A nanobody against a HEAT repeat protein from Chlamydiota

The target was a HEAT repeat domain-containing protein from Chlamydiota, or possibly one domain of it. Its site was a largely helical surface where acidic side chains surrounded a few hydrophobic ones. Nothing was measured at the bench, and every structure and outcome described here was computed.

Target sequence: MPNRVSLLIDILLDKTAREDERHDAAMDIGEFNDDRALNALVRLASDPNEDNIVLDVCGESIAEILVKRNELKKDILEKLDPIAKRTADAFIKEQRPDWQY

Starting nanobody: QVQLVETGGGSVQAGDSLTLSCAASERIPSFYDMGWYRQVPGKEREPVAALISGGRTTNYADSVEGRFTISRDNAKNTMYLRMSSLKPEDTAVYYCAAERNSRLRGDVTYWGQGTQVTVSS

Backbone model:
Amino acid sequence: MPNRVSLLIDILLDKTAREDERHDAAMDIGEFNDDRALNALVRLASDPNEDNIVLDVCGESIAEILVKRNELKKDILEKLDPIAKRTADAFIKEQRPDWQY
Amino acid sequence: QVQLVETGGGSVQAGDSLTLSCAASERIPSFYDMGWYRQVPGKEREPVAALISGGRTTNYADSVEGRFTISRDNAKNTMYLRMSSLKPEDTAVYYCAAERNSRLRGDVTYWGQGTQVTVSS
Repeated sequence: MPNRVSLLIDILLDKTAREDERHDAAMDIGEFNDDRALNALVRLASDPNEDNIVLDVCGESIAEILVKRNELKKDILEKLDPIAKRTADAFIKEQRPDWQY
Repeated sequence: QVQLVETGGGSVQAGDSLTLSCAASERIPSFYDMGWYRQVPGKEREPVAALISGGRTTNYADSVEGRFTISRDNAKNTMYLRMSSLKPEDTAVYYCAAERNSRLRGDVTYWGQGTQVTVSS
């Protein structure tokens, strides 16, 4: 059976899946510090044609993974669509004010 | 943490109108549902109006439909409840809320501190 991260990535990358399922997958995958998860999130959050709710959720989940890694990755954040970036920036400022981001 | 502050409550007469405001300390991401609840002492909070699906859909309790309108101004991070044709039964403390629900990650709700609305006969 595919593991939880692989299943969430499959849903997240399937643009024909229901929007609520894709929103949930993007939110849930932020629980996992996983490179495949981060890559999938960044790919979607960098697409200016993506749904605004997906962009927002991906932004927060990307930021959550970076915080779990204790690793600020400005190069990743600069690639994001402005909607995703606003949410990621806000999450990082709330969770790691010591990063002085 | 998001902080929500309600304003605009007060005492009015039946038939009057009143607008409540809910100001957020920062932008609320679009995957949160936003809404108004109300509570009469001794009873549970009940939903009144909601903005869901990133604000694309509104829901109202049956008791207020046609009389209340929920809206928002994203530039000001403020949500509104316009209440018209007020009745004594609308007397309650009104709370705004921002809610995120997730089966895996659980539910998160931010609440305001509430504003009193009193409608006299």

Residues are numbered sequentially along each chain, without an antibody numbering scheme. Each variant was compared with the parent sequence, meaning the best design up to that point.

Pro29→Glu, in the binder's CDR1, was predicted to bind far worse. The proline had rested against target Thr87, and the variant could not be placed reliably. Glutamate may have loosened the loop or been repelled by nearby target Asp56.

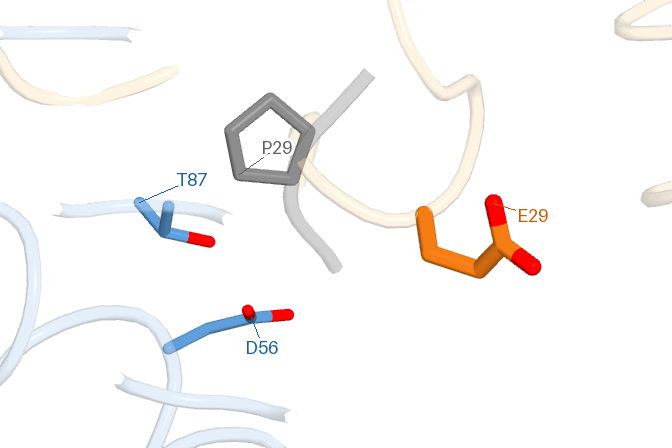
Pro29→Glu overlaid on the parent pose near target Asp56 and Thr87, with the old side chain gray, the new one orange and target residues blue. Here and below, any dashes link polar atoms that lie close in one sampled model; the text counts only contacts that most of the models share.

Predicted binding also fell sharply with Phe31→Val in CDR1. The ring had lain across target Met27, Asp56, Val57 and Glu60, and no dependable complex emerged without it. Valine is hydrophobic too, but was probably too short to cover that patch.

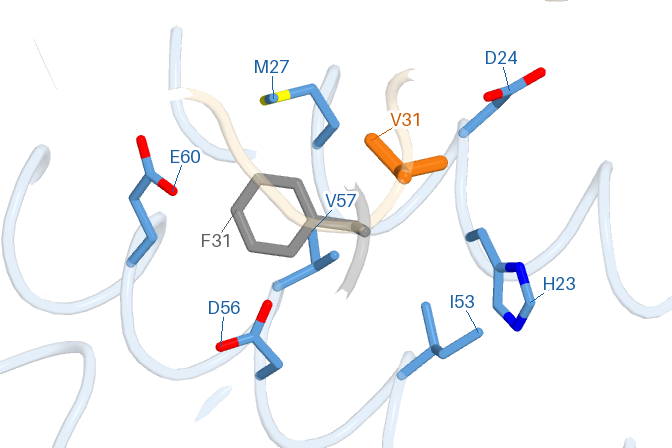
Phe31→Val among target Met27, Asp56, Val57 and Glu60.

Phe31→Tyr was predicted to bind much worse as well. Although the ring was retained, the binder's position became uncertain. The added hydroxyl may have been crowded or costly to bury, which together with the valine result suggested a close fit to phenylalanine.

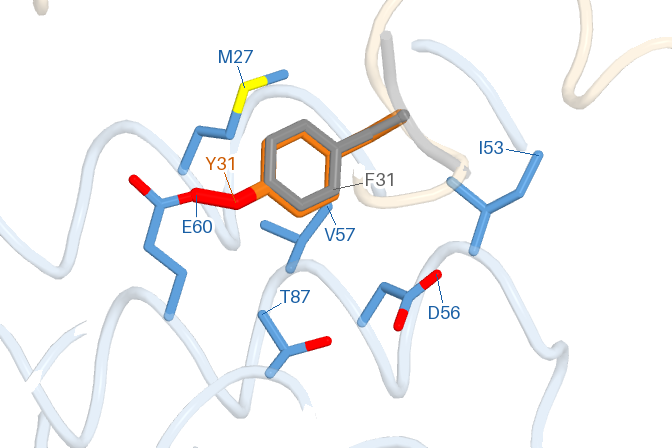
Phe31→Tyr with target Met27, Asp56, Val57 and Glu60.

Arg105→Lys, in CDR3, was predicted to bind better and was carried forward. Lysine kept arginine's hydrogen bond to the target Met27 backbone, its packing against Met27 and Glu31, and its salt bridge to Glu64. It gave up the contact with target Asp28 and the salt bridge to Glu31, while binder Ser102 newly settled against target Met27. The slimmer cation may have let the loop sit more comfortably, though the contacts alone did not explain the gain.

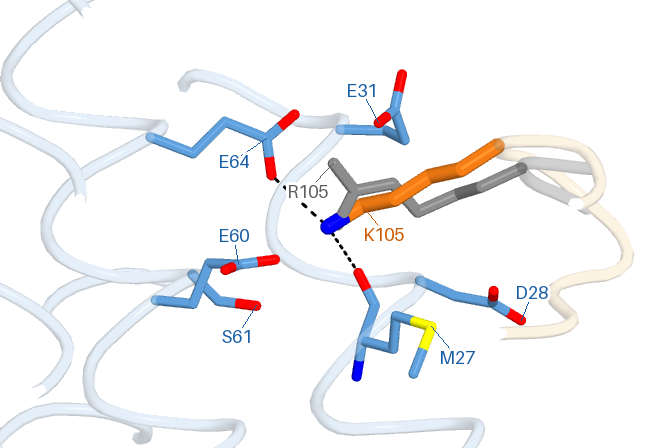
Arg105→Lys beside target Met27, Asp28, Glu31 and Glu64.

On this new parent sequence, Gly54→Ser in CDR2 caused a large loss of predicted binding. Glycine had only grazed target Ile53, yet the variant had no well-defined placement. There may have been no room for a side chain.

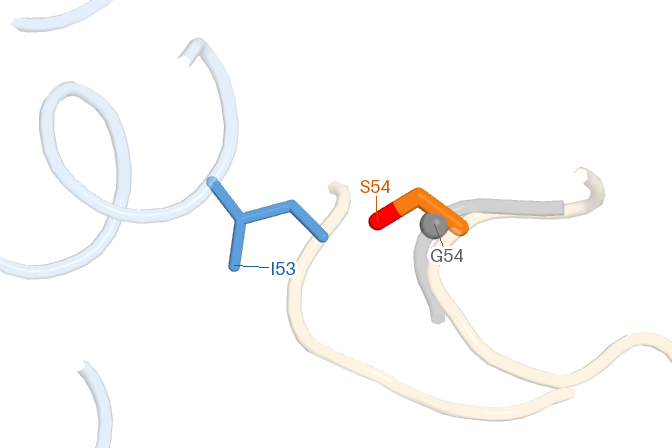
Gly54→Ser superimposed on the parent pose beside target Ile53.

Gly54→Ala was likewise predicted to bind far worse, again without a reliable complex. Since even a methyl group was disfavored near target Ile53, serine's polarity was unlikely to be the whole cause. Tight space, or a backbone conformation suited to glycine, would fit both results.

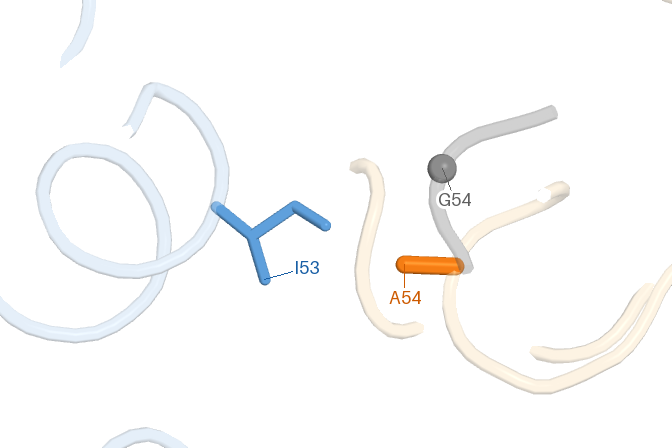
Gly54→Ala next to target Ile53.

With Pro29→Ser in CDR1, the nanobody was expected to bind much worse. Proline's contact with target Thr87 gave way to an uncertain arrangement. Serine is small and neutral, so charge could not explain both losses at this position, and the removal of proline's rigid, nonpolar ring was a likelier common cause.

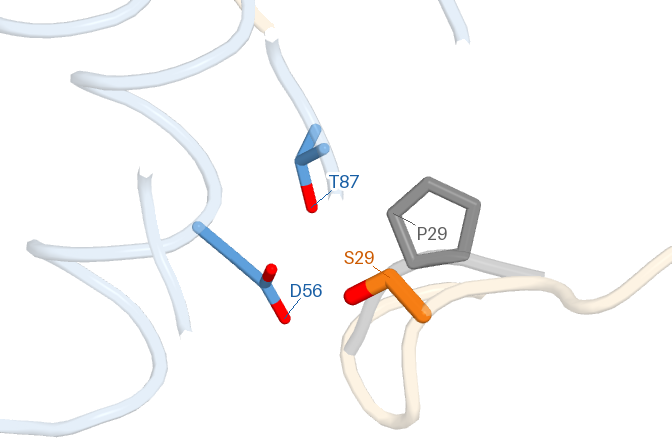
Pro29→Ser laid onto the parent pose near target Asp56 and Thr87.

Leu104→Arg, in CDR3, was predicted to bind better and joined Lys105 in the parent sequence. Leucine had lain against target Arg4, Asp28, Glu31 and Phe32. Arginine kept the Glu31 contact, hydrogen-bonded to the target Met27 backbone and formed a salt bridge with Glu64, apparently outweighing its proximity to the like charge of target Lys68.

The rest of the interface shifted too. Binder Ser30 gained a hydrogen bond to the target Asn52 backbone and contact with Ile53. Binder Gln1 lost its backbone hydrogen bond to target Glu94, and binder Pro29 and Arg100 no longer packed against target Thr87 and Met27, respectively.

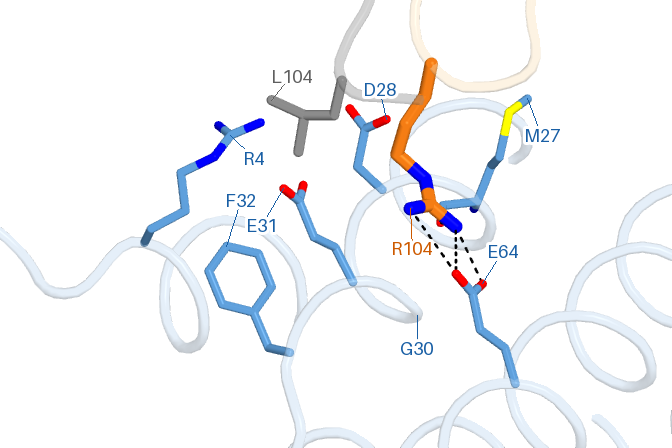
Leu104→Arg amid target Arg4, Met27, Asp28, Glu31, Phe32 and Glu64.

Ser30→Trp in CDR1 was predicted to bind far worse. Serine had nestled against target Ile53, hydrogen-bonding to the backbone of Asn52 and Ile53 and engaging target Asp56 through both its side chain and its backbone. The variant could not be positioned with confidence, plausibly because an indole could neither fit there nor replace the hydroxyl.

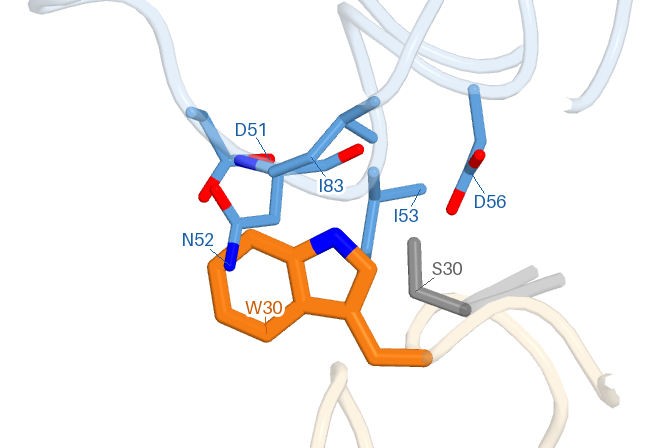
Ser30→Trp overlaid on the parent pose near target Asn52, Ile53 and Asp56.

A steep drop in predicted binding followed Arg104→Gln in CDR3. The binder's placement became unreliable. Glutamine can donate hydrogen bonds, as arginine had to the target Met27 backbone, but lacks the charge for a salt bridge with target Glu64, which probably mattered.

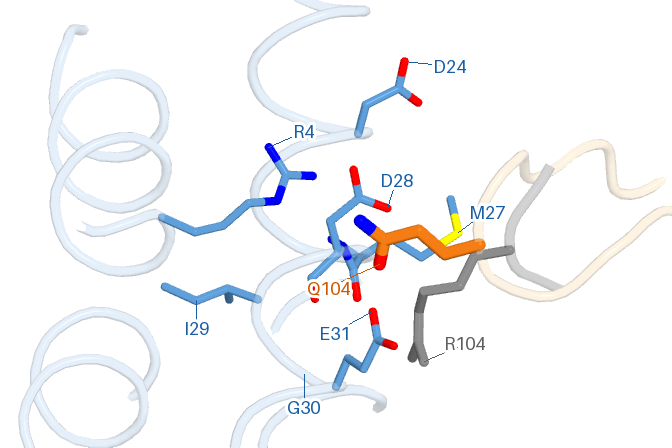
Arg104→Gln set on the parent pose beside target Met27, Asp28 and Glu31.

The CDR3 variant Arg100→Phe was predicted to bind much worse. In the parent sequence this arginine paired with target Glu60, and the variant gave no trustworthy complex. A nonpolar ring would presumably have left that carboxylate without its partner.

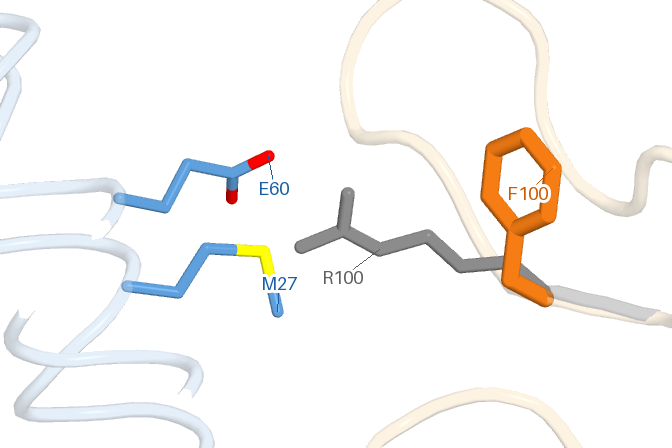
Arg100→Phe superimposed on the parent pose near target Met27 and Glu60.

Arg27→Asn, in the binder's CDR1, greatly weakened predicted binding. Despite lying near the positive charge of target Arg86, arginine had formed a salt bridge with target Asp56 and a hydrogen bond with Thr87. Short, neutral asparagine probably could not span these partners, though its own contacts remained uncertain.

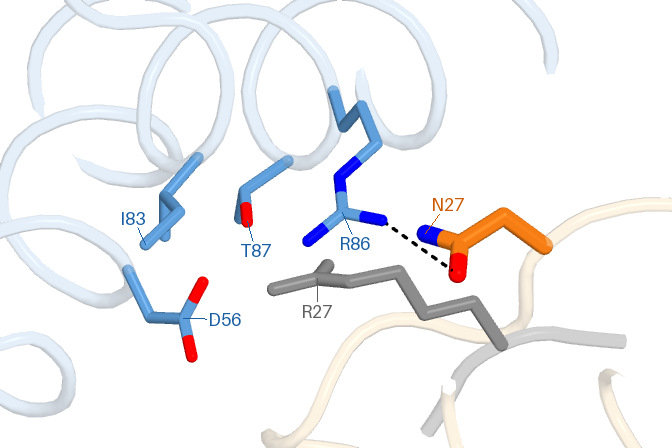
Arg27→Asn with target Asp56, Ile83, Arg86 and Thr87.

Ser30→Arg in CDR1 was expected to bind far worse. A cation might seem suited to neighboring target Asp56, but no convincing arrangement replaced serine's close hydrogen bonds. As with tryptophan, added bulk and the missing hydroxyl were the likely causes.

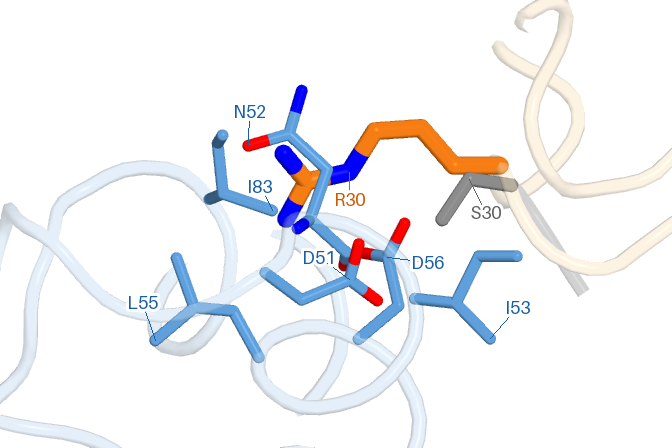
Ser30→Arg laid onto the parent pose among target Asp51, Asn52, Ile53 and Asp56.

For Arg27→Met in CDR1, the prediction was again much worse binding, and the complex was poorly defined. Methionine offers more reach than asparagine but cannot form the salt bridge to target Asp56. Both results pointed to a need for arginine's charged, hydrogen-bonding tip.

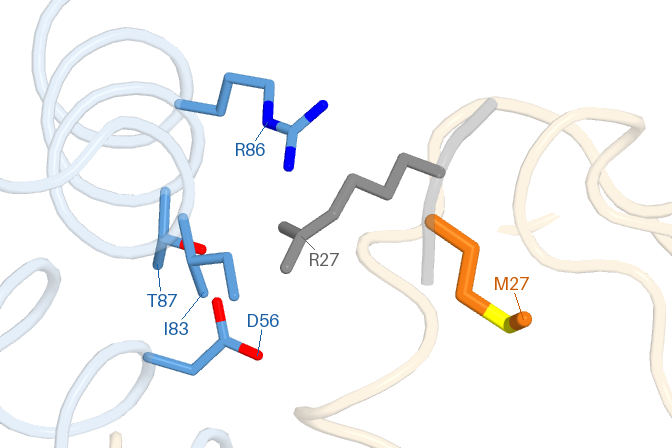
Arg27→Met beside target Asp56, Ile83, Arg86 and Thr87.

Arg104→Met in CDR3 was predicted to bind far worse. Methionine could in principle mimic arginine's packing against target Glu31, but the variant had no secure placement. Leucine, glutamine and methionine all fell short of arginine here, consistent with a benefit from positive charge near target Glu64.

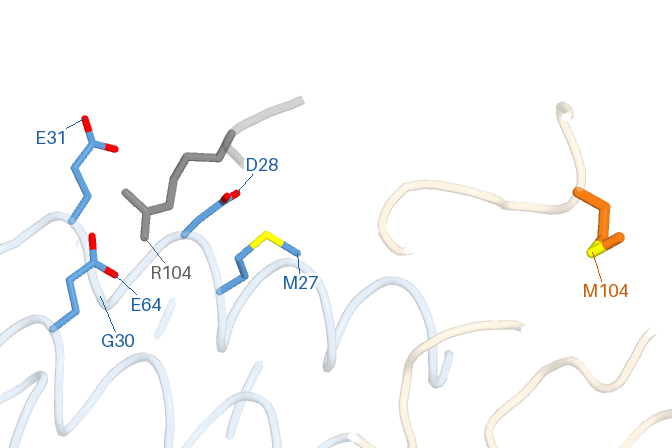
Arg104→Met near target Met27, Glu31 and Glu64.

Arg56→Lys, in the binder's CDR2, was predicted to bind much worse. Arginine had formed salt bridges with target Glu19 and Asp51, whereas lysine kept only Asp51. Binder Arg104 also ceased to lie near target Lys68, but any relief of repulsion did not compensate. The broad guanidinium group seemed able to link carboxylates that lysine's amine could not reach together.

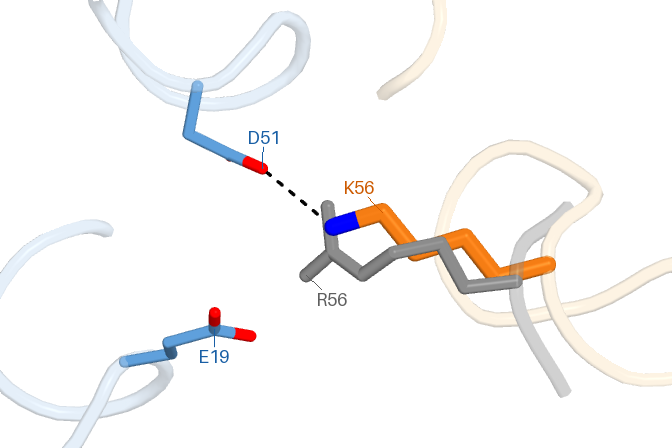
Arg56→Lys with target Glu19 and Asp51.

The best design overall was Leu104→Arg/Arg105→Lys. It was predicted to bind far better than the starting nanobody, and its interface was modelled with confidence.

Final sequence: QVQLVETGGGSVQAGDSLTLSCAASERIPSFYDMGWYRQVPGKEREPVAALISGGRTTNYADSVEGRFTISRDNAKNTMYLRMSSLKPEDTAVYYCAAERNSRRKGDVTYWGQGTQVTVSS

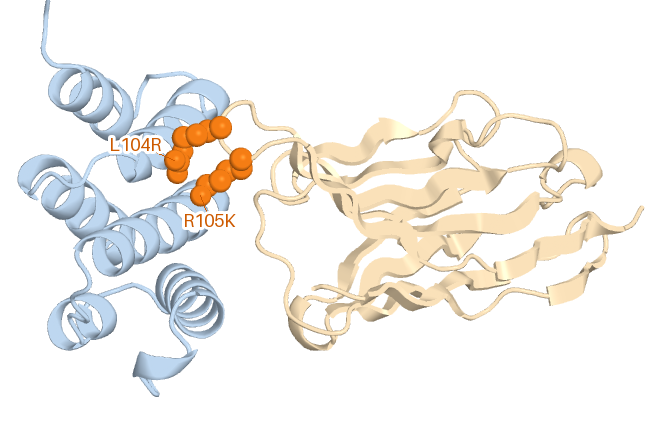
The whole final complex, with the target pale blue, the binder pale orange and the side chains from Leu104→Arg/Arg105→Lys as orange spheres.

Taken together, the predictions favored a binder that met this acidic site with well-placed cations. Binder Arg27 paired with target Asp56, binder Arg56 with target Glu19 and Asp51, binder Arg100 with target Glu60, and binder Arg104 and Lys105 with target Glu64. The kind of cation mattered, since lysine was preferred at binder position 105 and arginine at 56. Amid these charges, binder Phe31 covered target Val57 and its acidic neighbors, while binder Ser102 and Lys105 rested against target Met27.

The predictions also favored small or conformationally distinctive residues in the binder's loops: proline at 29, a hydrogen-bonding serine at 30 and glycine at 54. They argued against neutral replacements for the arginines at 27, 100 and 104, bulk at 30, even a small side chain at 54, and shrinking or hydroxylating the side chain at 31.